Biochemist: The target is an NlpC/P60 family protein from Chromobacterium, and the binder is a 78-residue minibinder.

Target sequence: MIQHIDLLGTPYLENGRMGDAGIDCYGLLIEMMRRAGTPIPDIYNPEGGQTACARVFAQNLDAWRPCEPKAGCAVLIRIGRHNSHCGFLLDPFTMIHTWEGAGGVVVEKLNAWRQRIVGFYEFAGTQ

Starting design: SRAQDIADAETYVRTILKLIRRGFPPEQIDLVADEMNATMTRLNGSERLARTAVDALKRADARTRREAGEALLRLVRQ

Backbone model:
Amino acid sequence: MIQHIDLLGTPYLENGRMGDAGIDCYGLLIEMMRRAGTPIPDIYNPEGGQTACARVFAQNLDAWRPCEPKAGCAVLIRIGRHNSHCGFLLDPFTMIHTWEGAGGVVVEKLNAWRQRIVGFYEFAGTQ
Amino acid sequence: SRAQDIADAETYVRTILKLIRRGFPPEQIDLVADEMNATMTRLNGSERLARTAVDALKRADARTRREAGEALLRLVRQ
């Protein structure tokens, strides 16, 4: 299993990355993909907030492809009207993610989010 | 290896203390506690001692939890 326990309880911080006072959902996805051996670019949108995950997937989906849930893939989740959200799968049933409502990085069952899951994606990268 | 198990146990103690201090749901603490119990059993051969130590961490005030965590790490290294 990909090492993740040291990250639990890291505070949520909009636009946060590793080394900051907290981390946001895309920042956590970057770190988990790095640990998994499949680094992804930090696509940052400074214009105003937490929508970066959905925009990253929507604007860069040719670098990602849909997949069945499995360890090492990303999950795209809709939270609220304006935000999309992402997580990283530790196994087919469990994700690590961070969001403001949880206060930071947590591990949760995918089933708890089933009605908000948009899809699962693996990073295809450049060929 | 024993060195990796010691390093893992230290990470788990620090993570449990962080989760408690920051008020994360008990389910998150239980997830880390399960990993810690498995690791402690490998290091010391006693699951009961590990479970007792983790339960103590959950019940103490913040300063006492820090002190208990450090004492537990010293025990792991015996």
């Amino acid at each position: 299993m990909i090492q993740h326990i040291d990250l639990l309880g890291t505070p949520y911080l909009e636009n946060g990355r590793m080394g900051d006072a907290g981390i946001d959902c895309y920042g956590l996805l970057i770190e988990m993909m790095r640990r998994a051996g499949t680094p992804i670019p930090d696509i940052y949108n400074p214009e105003g907030g937490q929508t970066a995950c959905a925009r990253v997937f929507a604007q860069n989906l040719d670098a990602w492809r849909p997949c069945e849930p499995k360890a090492g893939c990303a999950v795209l989740i809709r939270i609220g009207r304006h935000n999309s959200h992402c997580g990283f799968l530790l196994d087919p049933f469990t994700m690590i993610h961070t969001w403001e409502g949880a206060g930071g990085v947590v591990v949760e069952k995918l089933n708890a989010w089933r009605q908000r899951i948009v899809g699962f994606y693996e990073f295809a990268g450049t060929q | 290896s024993r060195a990796q198990d010691i390093a893992d146990a230290e990470t788990y103690v620090r993570t449990i203390l962080k989760l408690i201090r920051r008020g994360f749901p008990p389910e998150q603490i239980d997830l880390v506690a399960d990993e810690m119990n498995a690791t402690m059993t490998r290091l010391n051969g006693s699951e009961r001692l590990a479970r007792t130590a983790v339960d103590a961490l959950k019940r103490a005030d913040a300063r006492t939890r820090r002190e208990a965590g450090e004492a537990l790490l010293r025990l792991v290294r015996q």

How does the binder sit?

Structural biologist: Its first two helices and the loop between them cover target residues Ile5 to Pro11 and Ala102 to Val107, mixing nonpolar contacts with hydrogen bonds to the target's backbone. All structures and binding changes here are computed, not measured.

Biochemist: The starting sequence is our working design. What does Phe24Tyr do?

Structural biologist: Phe24, in the binder's loop, rests against target Gly9, Gly103, Gly104 and Val106. With tyrosine, computed binding goes down sharply, and no reliable pose emerges. Glycines allow a close approach to the backbone, perhaps leaving no room or partner for an added hydroxyl.

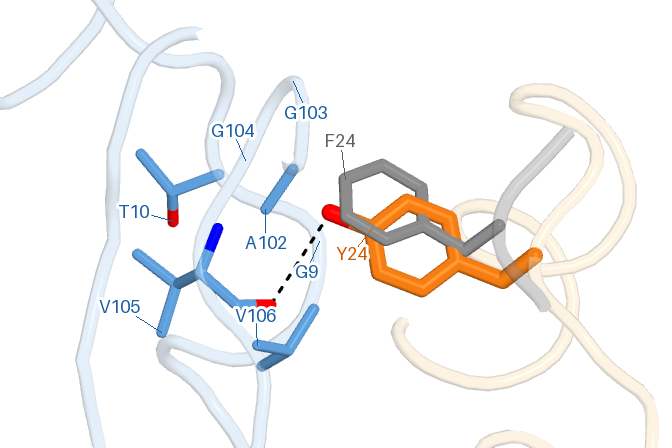
Phe24Tyr is shown with the old side chain gray, the new one orange, and target residues including Gly9, Gly103, Gly104 and Val106 blue. Throughout, dashed lines are the polar contacts of just the one model drawn; the description keeps to bonds found in a majority of the models.

Biochemist: What about Lys18Val?

Structural biologist: Lys18, on helix 1, hydrogen-bonds to the backbone of target Asp6 and Leu8 and touches Gly9. The predicted effect is strongly negative, with the binder's placement uncertain. Valine is short and has no side-chain donor, so it presumably forfeits both bonds.

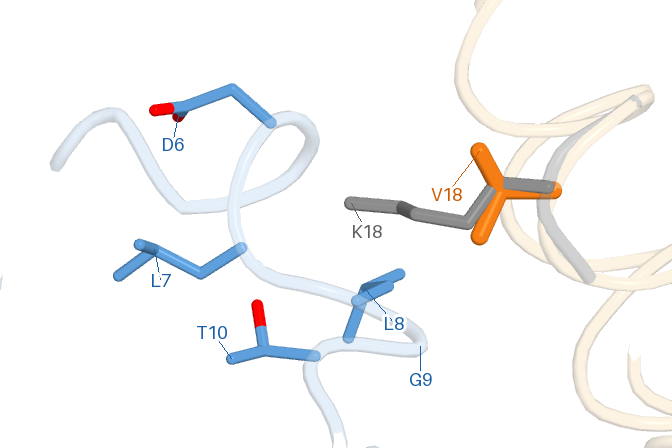
Lys18Val is shown beside target Asp6, Leu8 and Gly9.

Biochemist: And Thr15Met?

Structural biologist: Thr15, on helix 1, lies against target Ile5 and hydrogen-bonds to its backbone. Methionine is expected to hurt badly, and its contacts cannot be assigned. It lacks the hydroxyl and may be too long for such close quarters.

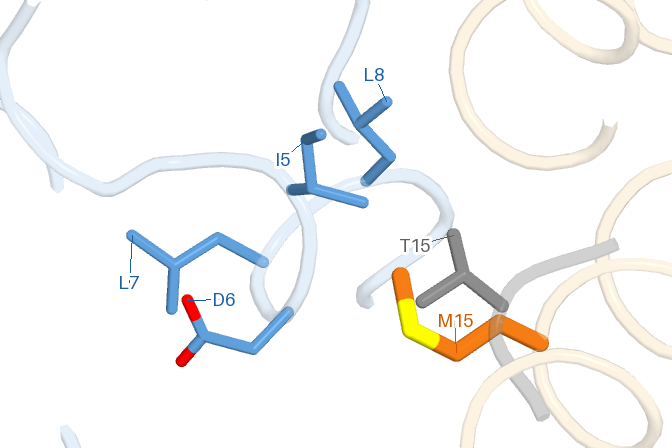
Thr15Met appears with target Ile5 through Leu8.

Biochemist: How does Gln28Glu fare?

Structural biologist: Gln28, on helix 2, touches target Val106 and hydrogen-bonds to the backbone of Val107. Computed binding goes down steeply, leaving no dependable pose. Glutamate has a similar shape but trades the amide donor for a negative charge, probably a poor match for a backbone carbonyl.

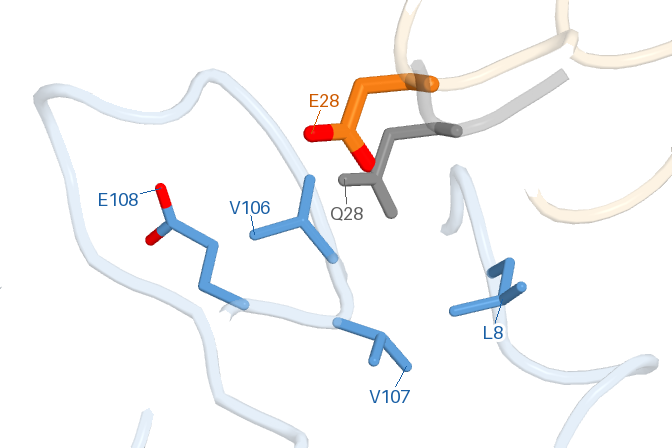
Gln28Glu is drawn near target Val106, Val107 and Glu108.

Biochemist: And the reverse exchange, Glu35Gln?

Structural biologist: Glu35, on helix 2, leans on target Ile5. The predicted effect is negative. Glutamine keeps that contact, while binder Phe24 loses touch with target Gly103. Removing the charge may shift the binder's seating, though the local contact doesn't explain how.

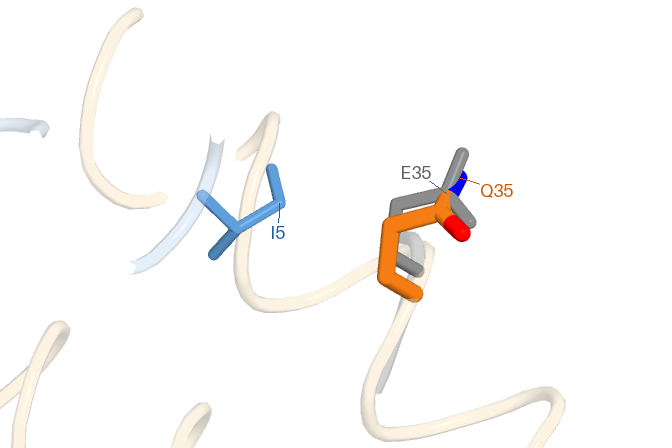
Glu35Gln is shown next to target Ile5.

Biochemist: What happens with Leu19Met?

Structural biologist: Leu19, on helix 1, meets target Leu8. Computed binding goes down a long way, and the variant has no clear placement. Both side chains are nonpolar, so leucine's particular shape may be what matters.

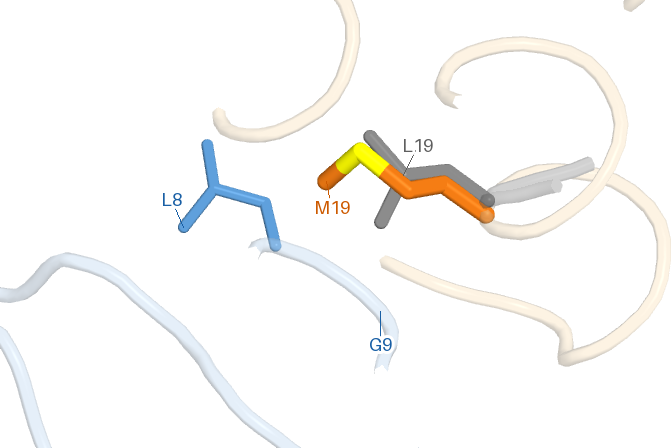
Leu19Met appears beside target Leu8 and Gly9.

Biochemist: What about Thr11Lys?

Structural biologist: Thr11, on helix 1, contacts target Asp6. Lysine is expected to hurt greatly. A salt bridge might seem possible, but no trustworthy complex emerges to support one. The spot may need a compact residue more than a complementary charge.

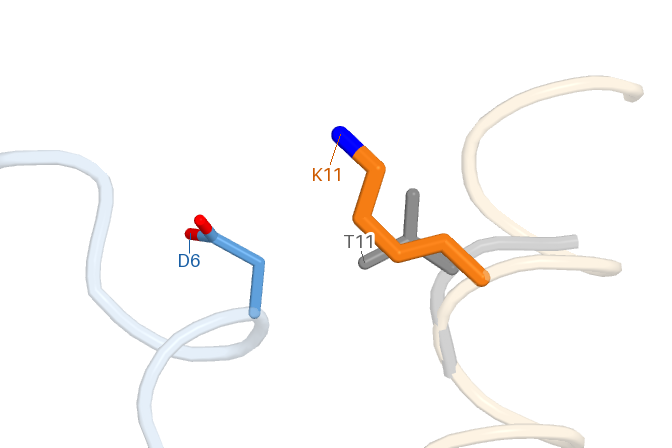
Thr11Lys is drawn with target Asp6.

Biochemist: How about Thr15Trp + Leu19Ile + Arg22Gln?

Structural biologist: Binder Thr15 and Leu19 touch target Ile5 and Leu8, respectively. Arg22, also on helix 1, bonds to the backbone of target Gly9 and rests on Pro11. The predicted effect is strongly negative, and the pose is unresolved. Tryptophan's bulk, isoleucine's different branching or glutamine's shorter reach could each contribute.

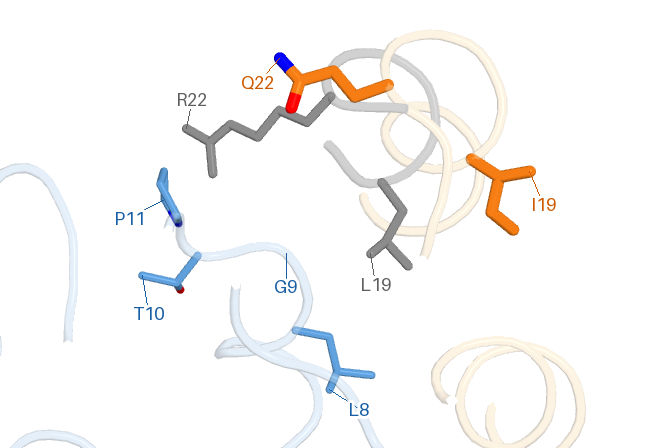
Arg22Gln and Leu19Ile are laid onto the working design's pose near target Leu8, Gly9 and Pro11.

Biochemist: And Leu19Val + Gln28Arg + Val32Met?

Structural biologist: Binder Leu19 meets target Leu8, Gln28 meets target Val106 and Val107, and Val32 on helix 2 meets target Ile5. Computed binding goes down sharply, without a credible pose. Shrinking one side chain while enlarging two may spoil the fit, but their effects can't be separated.

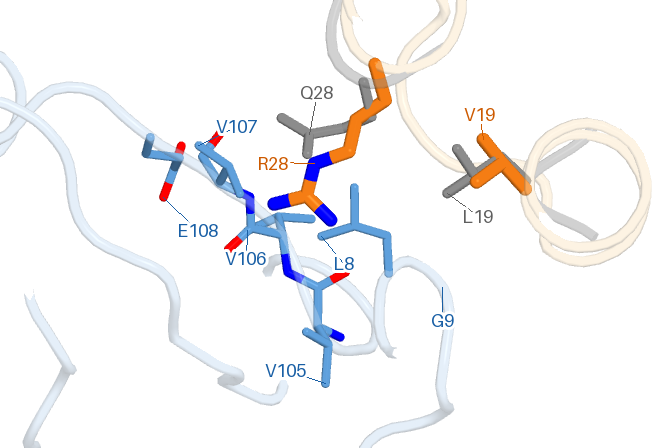
Gln28Arg and Leu19Val are overlaid on the working design's pose beside target Leu8, Val106 and Val107.

Biochemist: What does Gly69Ala do?

Structural biologist: Gly69 sits in the binder's helix 4, with no steady hold on the target. Computed binding goes up, and this variant becomes the working design. Alanine makes no lasting contact either, so the interface doesn't explain the gain. It favors helices more than glycine does and may steady the fold.

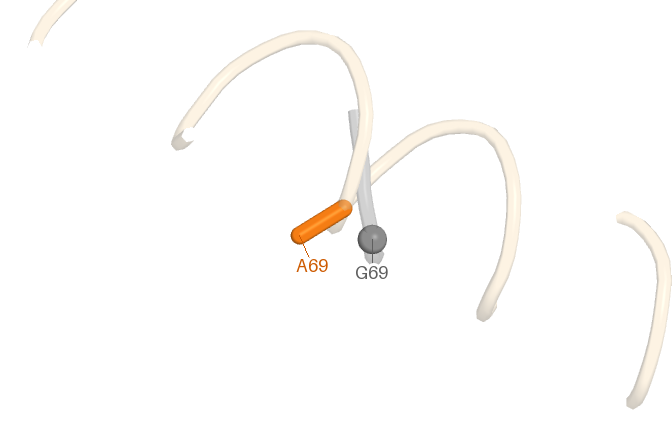
Gly69Ala is shown with no target residue close enough to draw.

Biochemist: On that background, what about Lys18Val + Arg22Pro + Gln28Met?

Structural biologist: All three original residues hydrogen-bond to the target's backbone: Lys18 at Asp6 and Leu8, Arg22 at Gly9, and Gln28 at Val107. The combination is expected to hurt severely, and the binder can't be placed reliably. None of the new side chains can donate those bonds, and proline may also distort helix 1.

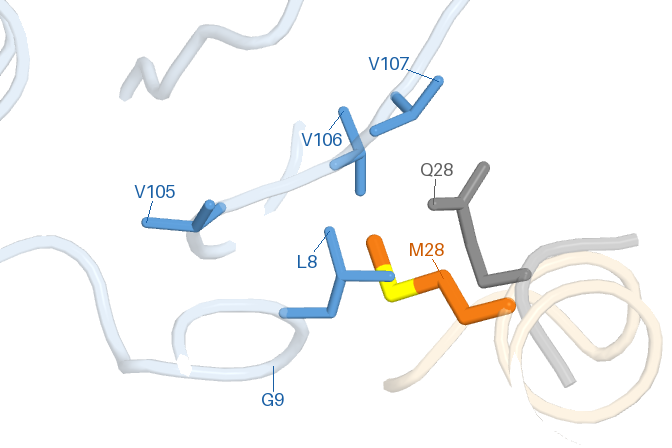
Gln28Met is laid onto the working design's pose near target Val106 and Val107.

Biochemist: And Gln28Phe alone?

Structural biologist: That replaces the binder's amide beside target Val106 and Val107. The predicted effect is large and negative, with no dependable contacts to inspect. Despite the nonpolar neighbors, a bulky ring apparently can't substitute for the backbone hydrogen bond.

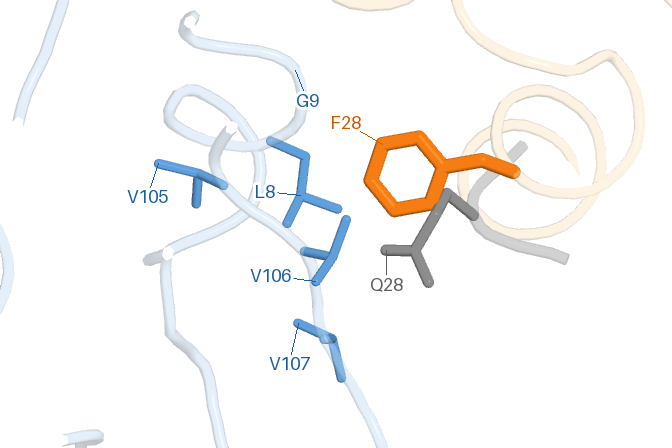
Gln28Phe is overlaid on the working design's pose with target Leu8, Val106 and Val107.

Biochemist: How does Lys18Glu fare?

Structural biologist: Binder Lys18 offers its amino group to the backbone of target Asp6 and Leu8. Computed binding goes down steeply, and no settled pose appears. Like valine, glutamate cannot donate those bonds, and its charge may also repel target Asp6.

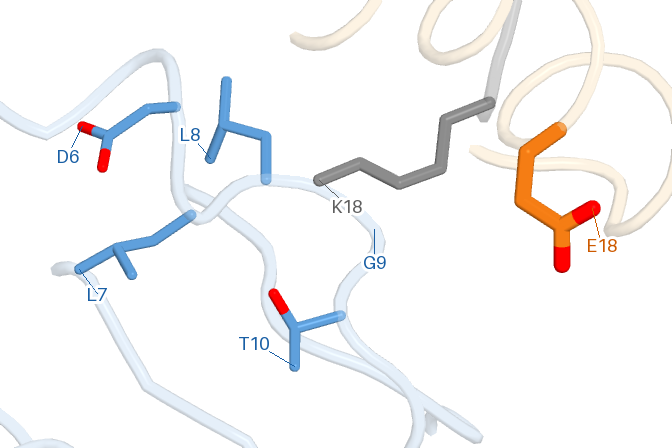
Lys18Glu appears alongside target Asp6, Leu8 and Gly9.

Biochemist: What about Lys18Arg + Phe24Arg + Glu35Ala?

Structural biologist: In the binder, Lys18 bonds to target Asp6 and Leu8, Phe24 covers the target's glycine patch, and Glu35 touches target Ile5. The predicted effect is strongly negative, and the arrangement is uncertain. Burying a charge at position 24 could be costly, but so could altered bonding geometry at 18 or trimming 35.

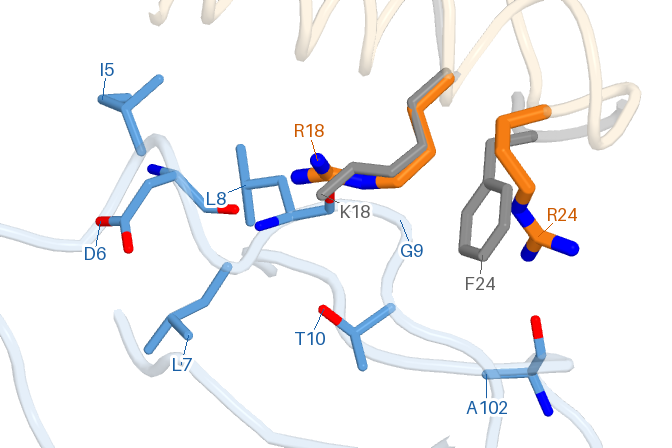
Phe24Arg and Lys18Arg are laid onto the working design's pose near target Asp6, Leu8, Gly9 and Ala102.

Biochemist: And Leu19Glu?

Structural biologist: Binder Leu19 makes a nonpolar contact with target Leu8. Glutamate is expected to hurt badly, and it yields no convincing complex. A carboxylate there would probably shed water without finding a compensating partner.

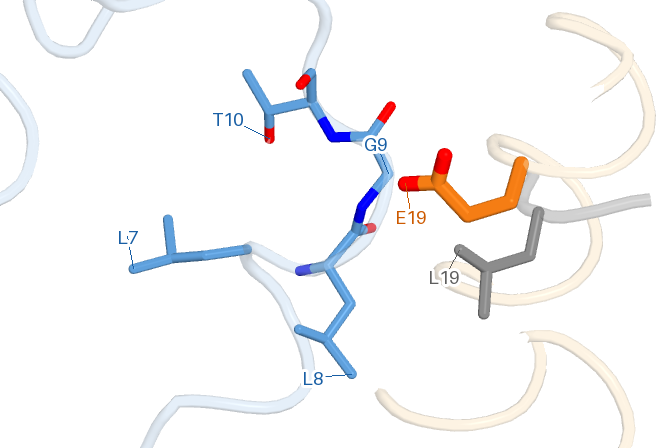
Leu19Glu is drawn with target Leu7 through Thr10.

Biochemist: What comes of Tyr12Phe + Leu19Phe + Phe24Tyr?

Structural biologist: Tyr12, on helix 1, lies against target Ile5, while binder Leu19 and Phe24 cover target Leu8 and the glycine patch. Computed binding goes down sharply, with the pose undetermined. Phe24Tyr alone is heavily penalized and may suffice, so this says little about the other two mutations.

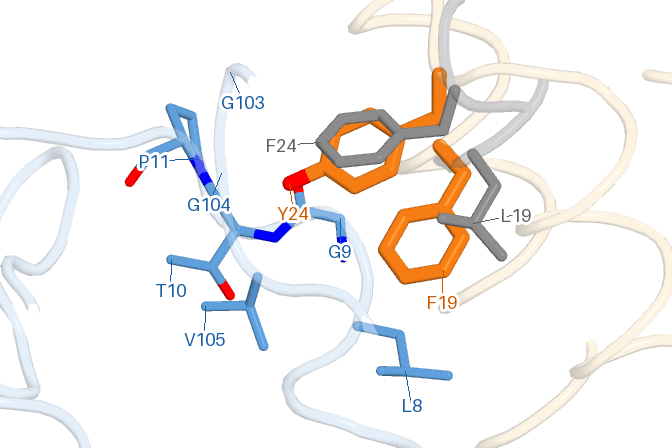
Phe24Tyr and Leu19Phe are overlaid on the working design's pose beside target Leu8, Gly9, Gly103 and Gly104.

Biochemist: How about Arg22Met?

Structural biologist: Binder Arg22 lies along target Pro11 and bonds to the backbone of Gly9. The predicted effect is very negative, and the new contacts are unknown for lack of a firm pose. Methionine mimics arginine's nonpolar stem, which suggests that the charged, hydrogen-bonding tip matters.

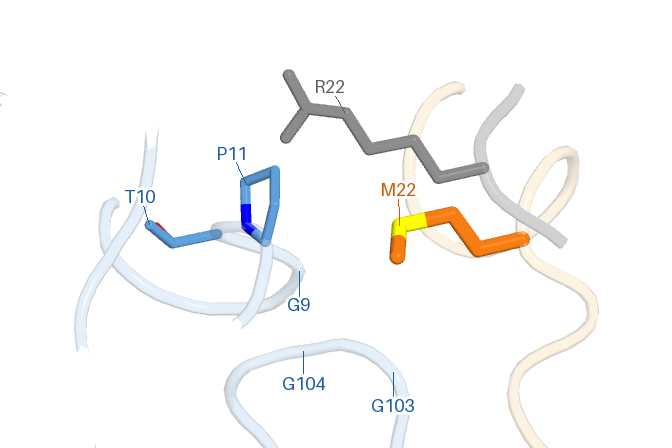
Arg22Met is shown near target Gly9, Pro11 and Gly103.

Biochemist: What does Met36Leu do?

Structural biologist: Met36, on the binder's helix 2, has no persistent target contact. Leucine is expected to help, and it joins Gly69Ala in the working design. It doesn't engage the target consistently either. Better packing within the binder is possible, but the contacts give no explanation.

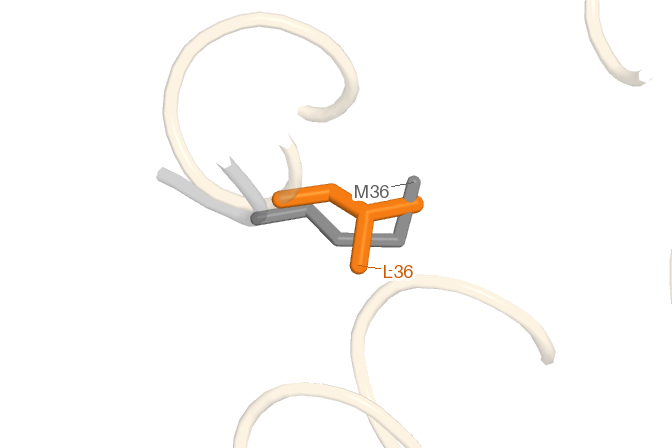
Met36Leu is shown with no target residue near enough to include.

Biochemist: And Gln4Arg + Phe24Met + Asn37Glu?

Structural biologist: Gln4 on helix 1 and Asn37 on helix 2 have no regular target partners, while Phe24 touches target Gly9, Gly103, Gly104 and Val106. Computed binding goes up, and all three mutations are kept. Binder Arg4 and Glu37 also lack steady contacts. Met24 touches only target Gly9 and Gly104, but binder Arg22 gains a hydrogen bond to the backbone of target Gly103. Flexible methionine may make room for that bond while staying nonpolar, though no single mutation can be credited.

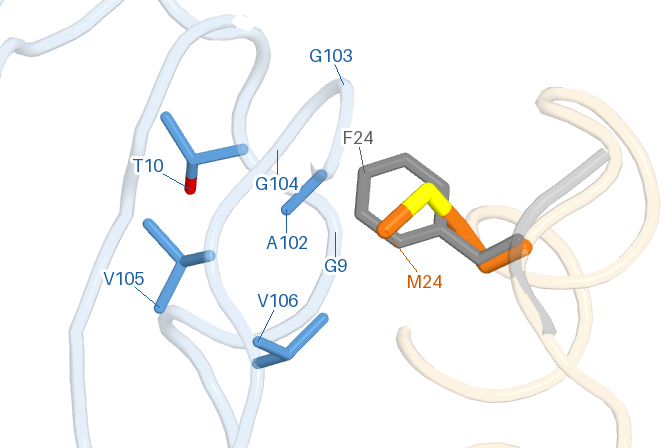
Phe24Met appears with target Gly9, Gly103, Gly104 and Val106.

Biochemist: Which design comes out best overall?

Structural biologist: The one carrying Gln4Arg + Phe24Met + Met36Leu + Asn37Glu + Gly69Ala. Its computed binding is far better than the starting design's, and its interface is predicted with confidence.

Final design: SRARDIADAETYVRTILKLIRRGMPPEQIDLVADELEATMTRLNGSERLARTAVDALKRADARTRREAAEALLRLVRQ

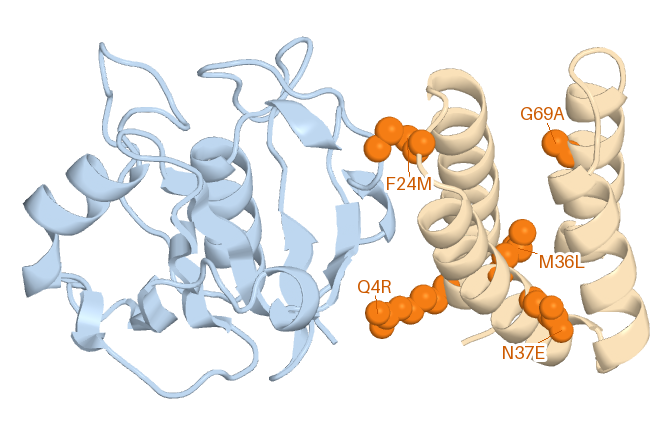
The final complex is shown with the target pale blue, the binder pale orange, and side chains that differ from the start as orange spheres.

Biochemist: So what does this target want from a binder?

Structural biologist: The predictions favor side chains that can donate hydrogen bonds to its exposed backbone: Lys18 for target Asp6 and Leu8, Arg22 for target Gly9 and Gly103, and Gln28 for target Val107. Every single mutation tried at those positions is expected to hurt greatly.

Around them, the predictions favor a close fit. That means Leu19 against target Leu8, and a nonpolar residue at 24, phenylalanine or, in the final combination, methionine, over the target's glycines. Compact threonines suit positions 11 and 15, beside target Asp6 and Ile5. Thr15 no longer shows its hydrogen bond in the final design, so its size may matter more. Binder Tyr12, Val32 and Glu35 surround target Ile5, with glutamate preferred to glutamine, and binder Leu31 meets target Val107, although positions 12, 31 and 32 are never tested alone.

The predictions argue against removing those donors, putting long side chains at 11 or 15, reshaping or charging 19, or placing tyrosine at 24. They favor keeping the backbone-bonding residues and seeking gains around them, including at helix positions with no steady target contact.